The target was a bacterial thioesterase domain-containing protein. Its binding site lay across several β-strands and neighboring loops, where hydrophobic side chains sit beside a pair of arginines. Every statement about binding here, like every structure, comes from computation rather than experiment.

Target sequence: MSGKSYGTVDDARRKEMSGLQFVQGLADGTLPLNTIAHTLGYDVTDAAKGRVVVTAMPTEAHLNPAGTVHGGLAATLLDSCMGLAVWSMLDKGVAQTTLEFKIALLRPITPATGMIRAEGTVLTCGRRVGTAEGRITDAGGRLLAHGTTTCLIFDA

The starting design was a 68-residue minibinder: GVRVEDYDFDDPLDITEFFDRVFGLVKGFNEAEVYRQFQEANADAVFEGVRDTAQAFLLFVEEFLRRQ

On the binder's first helix, Ile15, Thr16, Phe19 and Phe23 rested against a target surface formed by Arg128, Val129, Leu152 and Phe154, while Asp20 paired with the target's Arg127 and Arg128. The binder's Asn30, in a loop, and Glu31, Ala32 and Tyr35, on the second helix, gathered around the target's C-terminal end. Val50, on the third helix, met the target's Leu99, Glu100 and Thr150. Each round made substitutions in the binder and was compared with the reference, the best design up to that point.

Round 1, Phe23→Leu/Asn30→Ser/Glu31→Asp, was predicted to impair binding severely. No reliable bound structure emerged. In the reference, Phe23 lay against the target's Arg128 and Phe154, Asn30 hydrogen-bonded to the backbone of Ala156, and Glu31 formed a salt bridge with Arg128. All three replacements were smaller, so lost reach may have been the problem.

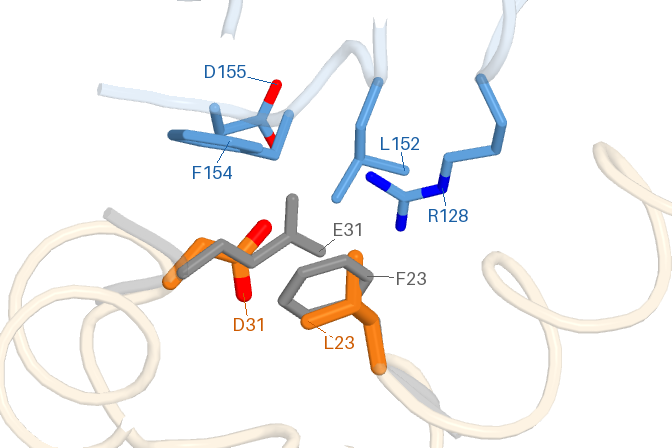
Glu31→Asp and Phe23→Leu laid onto the reference pose near target Arg128 and Phe154, with old side chains gray, new ones orange and target residues blue. Here and below, any dashes link polar atoms that lie close in one sampled model; the text counts only contacts that most of the models share.

In round 2, Thr16→Leu/Asn30→Phe/Ala32→Leu was computed to be highly unfavorable, leaving the binder's placement uncertain. Thr16 had touched the target's Arg128, and Ala32 had sat against Phe154 and Ala156, its backbone hydrogen-bonded to that of Asp155. Backbone pairing requires a close approach, which bulkier residues could have obstructed.

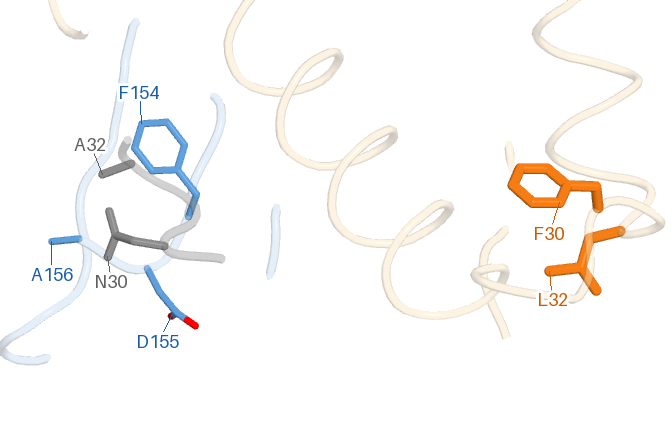
Asn30→Phe and Ala32→Leu overlaid on the reference pose beside target Phe154, Asp155 and Ala156.

Ile15→Met/Asn30→Ile/Thr53→Met, in round 3, was also predicted to impair binding greatly. Ile15 had rested on the target's Val129, and Thr53 had grazed Leu99. The variant put flexible methionines at both spots and removed Asn30's polar side chain, but without a dependable model of the complex, the cause remained unclear.

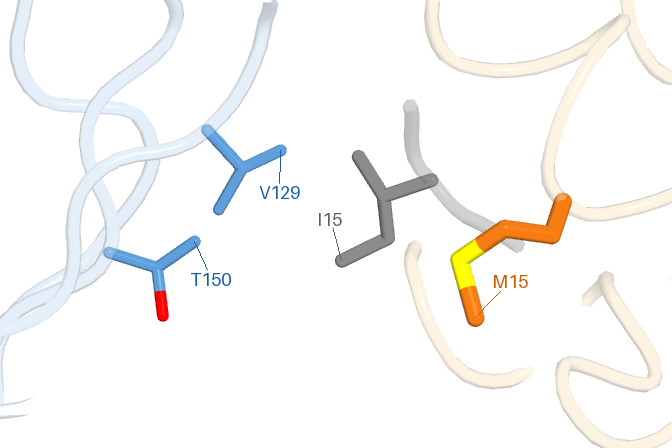
Ile15→Met superimposed on the reference pose, with target Val129 and Thr150.

Round 4 brought Phe23→Tyr/Glu31→Gln/Ala32→Lys, computed to be strongly unfavorable. Again no trustworthy complex was found. Glutamine lacks the charge with which Glu31 had paired with the target's Arg128, tyrosine adds a hydroxyl to a packed ring, and lysine is far longer than alanine. Any of these could have contributed.

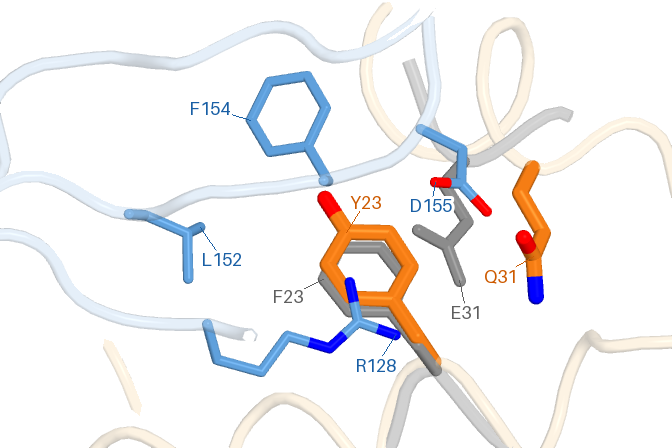
Glu31→Gln and Phe23→Tyr placed on the reference pose among target Arg128, Leu152, Phe154 and Asp155.

Round 5 tested Asn30→Gly alone, and predicted binding was essentially unchanged. The hydrogen bond to the target's Ala156 disappeared, and glycine made no lasting contact in its place. That bond thus seemed dispensable, although glycine's tolerance in a loop need not extend to other residues. The reference kept Asn30.

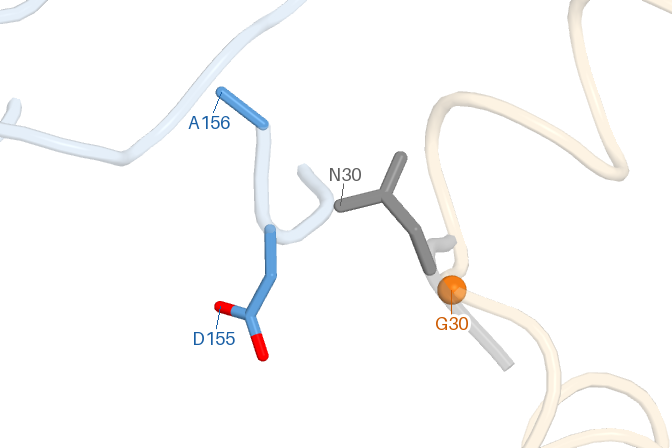
Asn30→Gly next to target Asp155 and Ala156.

In round 6, Asp20→Asn/Glu31→Gln/Gly49→Asp was predicted to impair binding sharply, and no convincing binding mode remained. The first two substitutions neutralized the acids that had paired with the target's arginines. The third put a negative charge where Gly49 had brushed the target's Glu100. Poorer charge matching was a plausible explanation.

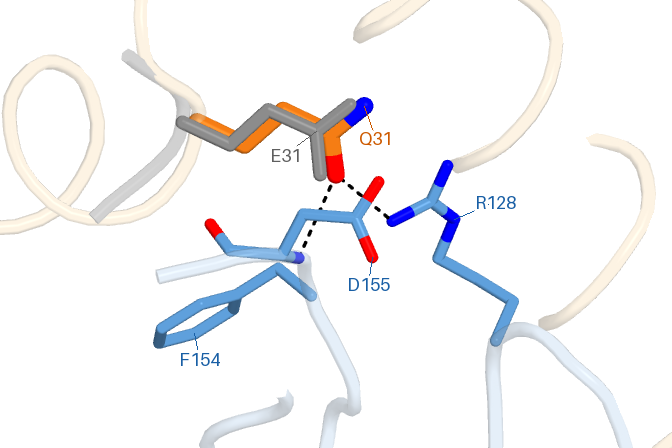
Glu31→Gln with target Arg128, Phe154 and Asp155.

Pro12→Val, in round 7, was predicted to improve binding. Proline, near the start of the first helix, had only skimmed the target's Val129 and Thr131, whereas valine packed against Val129. Its branched, nonpolar side chain probably fitted this edge of the site more snugly. The variant became the reference.

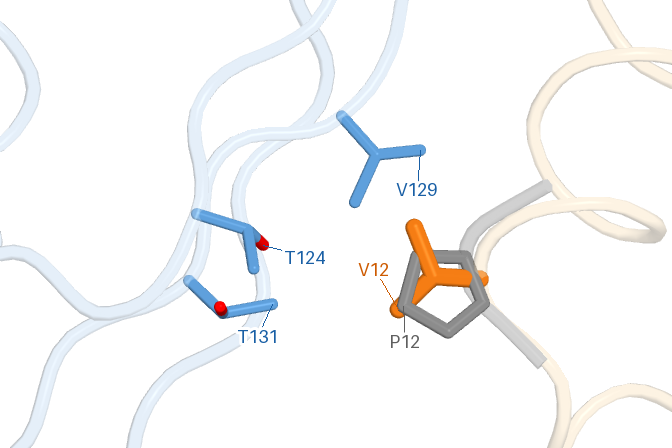
Pro12→Val beside target Thr124, Val129 and Thr131.

Round 8, Phe19→Met/Asp20→Leu/Tyr35→Trp, was computed to be very unfavorable and yielded no reliable complex. Phe19 had lain against the target's Leu99, Arg128 and Leu152, and Tyr35 against Thr97, Leu152 and Phe154. Reshaping both side chains may have spoiled the fit over this largely nonpolar patch, while leucine could not replace Asp20's salt bridges.

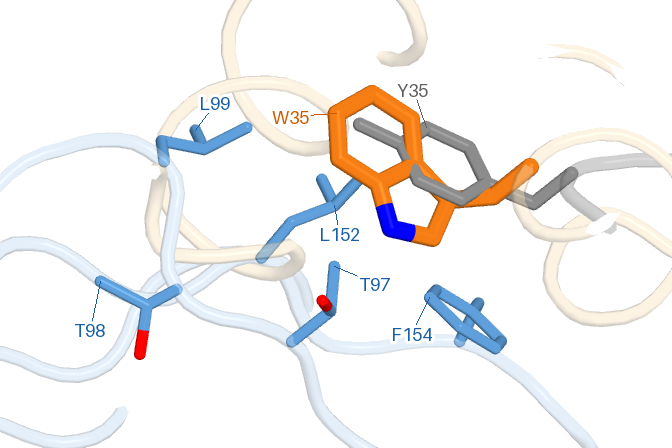
Tyr35→Trp laid onto the reference pose near target Thr97, Leu99, Leu152 and Phe154.

For Phe23→Met/Glu31→Lys/Tyr35→Glu in round 9, the prediction was badly impaired binding, with the binder's position unresolved. Two rings that had covered the target's Leu152 and Phe154 were gone, one replaced by an acid, and the partner of Arg128 had its charge reversed. Packing and electrostatics probably both suffered.

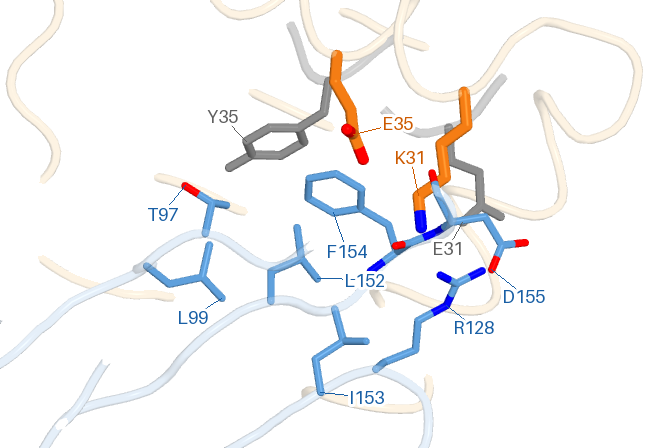
Tyr35→Glu and Glu31→Lys overlaid on the reference pose, with target Thr97, Arg128, Leu152 and Phe154.

Round 10 made the single substitution Gly24→Asp, which was predicted to impair binding drastically. Gly24, on the first helix, had no persistent target contact, yet the variant could not be placed with confidence. The contacts did not explain this. One possibility is that the binder's own fold left no room for a charged side chain there.

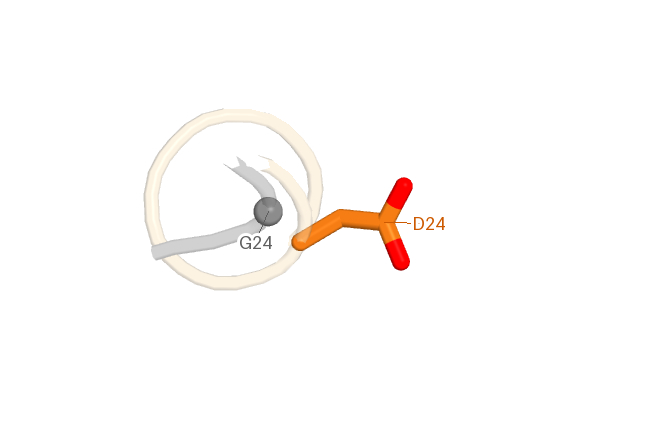
Gly24→Asp, with no target residue near enough to be drawn.

In round 11, Phe19→Gly/Asp20→Glu/Glu31→Thr was computed to be deeply unfavorable, again without a credible bound structure. Glycine removed the ring that had spanned the target's Leu99, Arg128 and Leu152, and it also tends to destabilize helices. Threonine could not maintain Glu31's salt bridge. Position 20 kept its charge, but its separate effect was unknown.

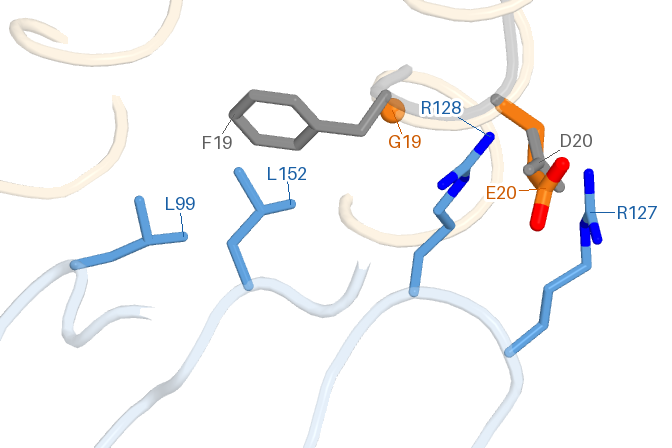
Asp20→Glu and Phe19→Gly superimposed on the reference pose near target Leu99, Arg127, Arg128 and Leu152.

Thr16→Asp/Glu17→Arg/Thr53→Ile, in round 12, was computed to be favorable. Threonine at position 16 had simply leaned on the target's Arg128. Aspartate nestled against Gly126, Arg128 and Val129 and hydrogen-bonded to the backbone of Arg127, Arg128 and Val129. A carboxylate is well suited to accepting such bonds from a loop's backbone NH groups.

Ile53 packed on the target's Leu99, which threonine had scarcely reached, and Val12 shifted from Val129 to Thr131. Position 17 made no steady contact before or after. The gain could not be assigned to one substitution, and all three entered the reference.

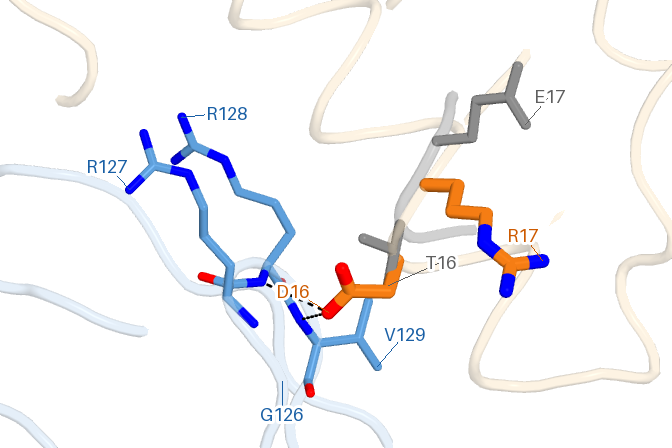
Thr16→Asp and Glu17→Arg with target Gly126, Arg127, Arg128 and Val129.

Round 13, Ile15→Leu, was computed to be about neutral. Leucine rested on the target's Val129 just as isoleucine had, suggesting that this spot accepted either branching pattern in a nonpolar side chain of that size. Ile15 was retained.

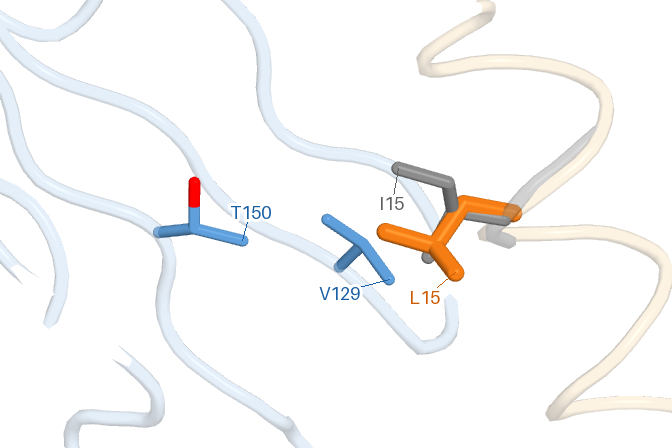
Ile15→Leu near target Val129 and Thr150.

In round 14, Asp11→Ser/Asp44→Asn/Gly49→Thr was predicted to improve binding. All three positions lay in binder loops. None of the new residues held a steady target contact, and Gly49's faint touch on the target's Glu100 was lost, so the contacts offered no explanation. Removing two negative charges or altering the loops' conformations may have helped. This variant became the reference.

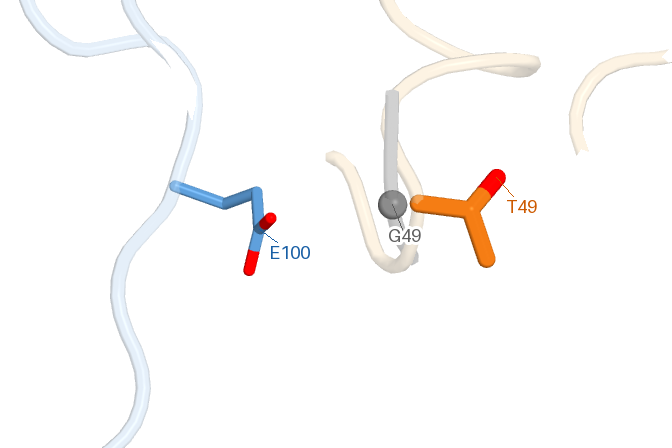
Gly49→Thr with target Glu100.

Val50→Glu, in round 15, was predicted to impair binding. Valine had packed on the target's Leu99 and Glu100. Glutamate gained a hydrogen bond to Thr150, but it lost Leu99 and brought its negative charge close to Glu100. Repulsion and lost nonpolar contact apparently outweighed the new bond, and Val50 stayed.

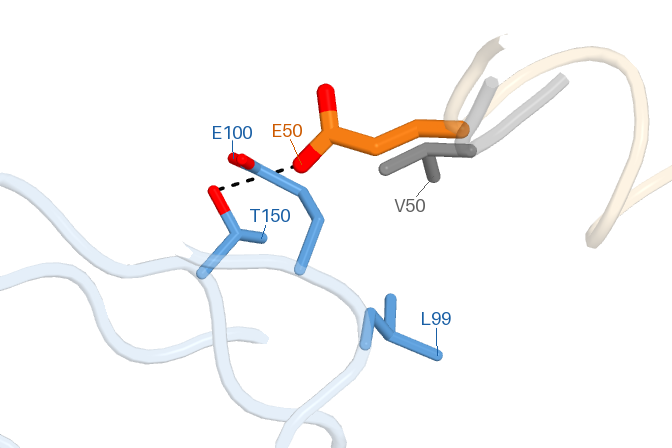
Val50→Glu among target Leu99, Glu100 and Thr150.

Round 16 combined Asp20→Glu/Glu31→Lys/Ala32→Glu and was computed to be markedly unfavorable. Glu20 preserved the salt bridges to the target's Arg127 and Arg128, but Lys31 faced Arg128 with a like charge. Glu32 found a salt bridge to the target's Lys15, yet the hydrogen bonds from binder positions 30 to 32 to the backbone of Asp155 and Ala156 were lost. Charge repulsion and a loosened hold on the target's C-terminus were likely contributors.

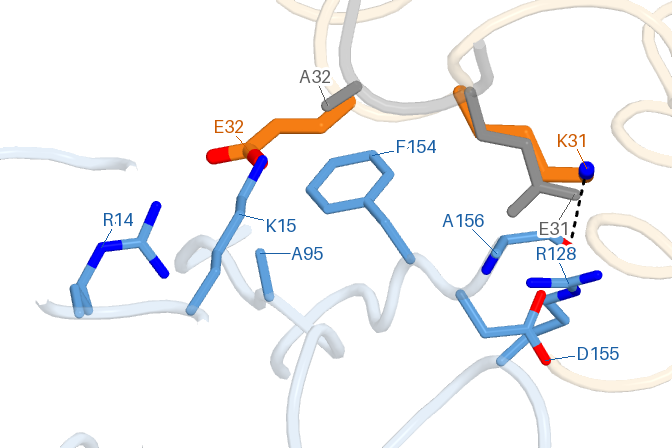
Glu31→Lys and Ala32→Glu with target Lys15, Arg128, Phe154, Asp155 and Ala156.

In round 17, Asp16→Trp was predicted to impair binding heavily. Tryptophan still touched the target's Arg128 and Val129, but made none of aspartate's hydrogen bonds to the loop backbone. Val12 regained Val129, while Phe19 lost Leu99 and Arg128, suggesting that the bulky ring had displaced the helix. This single substitution supported the value of a small hydrogen-bond acceptor at position 16.

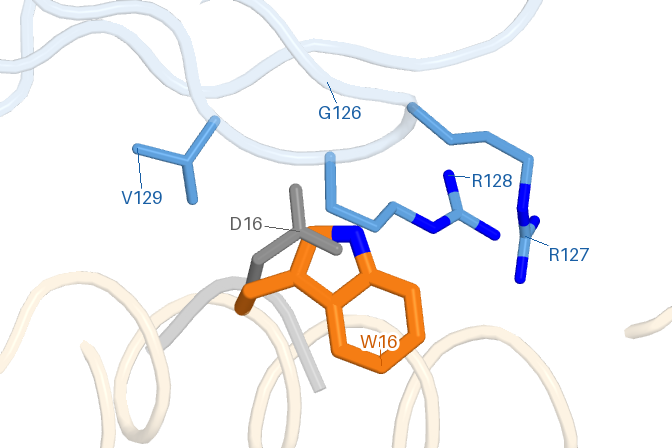
Asp16→Trp against target Gly126, Arg127, Arg128 and Val129.

The best design overall was the one from round 14, carrying Asp11→Ser/Pro12→Val/Thr16→Asp/Glu17→Arg/Asp44→Asn/Gly49→Thr/Thr53→Ile. Its interface was modelled with confidence, and its predicted binding was far better than that of the starting design.

Final sequence: GVRVEDYDFDSVLDIDRFFDRVFGLVKGFNEAEVYRQFQEANANAVFETVRDIAQAFLLFVEEFLRRQ

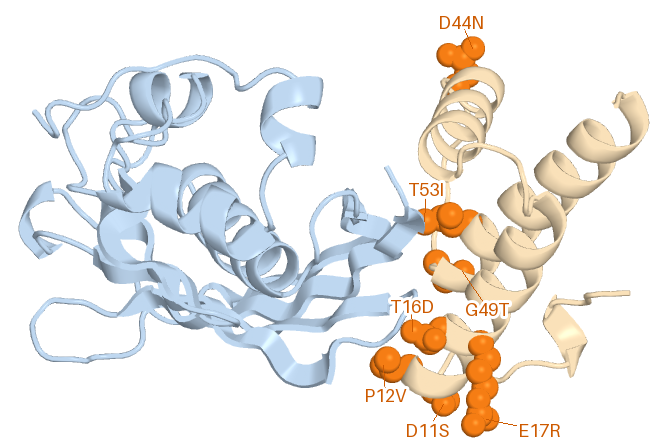
The whole final complex, with the target pale blue, the binder pale orange and side chains that differ from the start as orange spheres.

Against this target, the predictions favored a binder that met the arginine loop with acids: aspartate at position 16 for the backbone of Arg127 to Val129, with Asp20 and Glu31 supplying salt bridges. They favored keeping the aromatic Phe19, Phe23 and Tyr35 over the target's Leu152 and its neighbors, and a small Ala32 where the two backbones paired. The evidence for positions 19, 20, 23, 31, 32 and 35 came only from combined substitutions, so their individual importance was less certain.

Around that center, the predictions favored branched nonpolar side chains: valine at 12 and isoleucine or leucine at 15 by the target's Thr131 and Val129, and Val50 and Ile53 on Leu99. Position 30 could give up its hydrogen bond. They weighed against a bulky ring at 16, an acid at 50 beside the target's Glu100, aspartate in place of Gly24 and, more tentatively, a positive charge at 31 facing Arg128.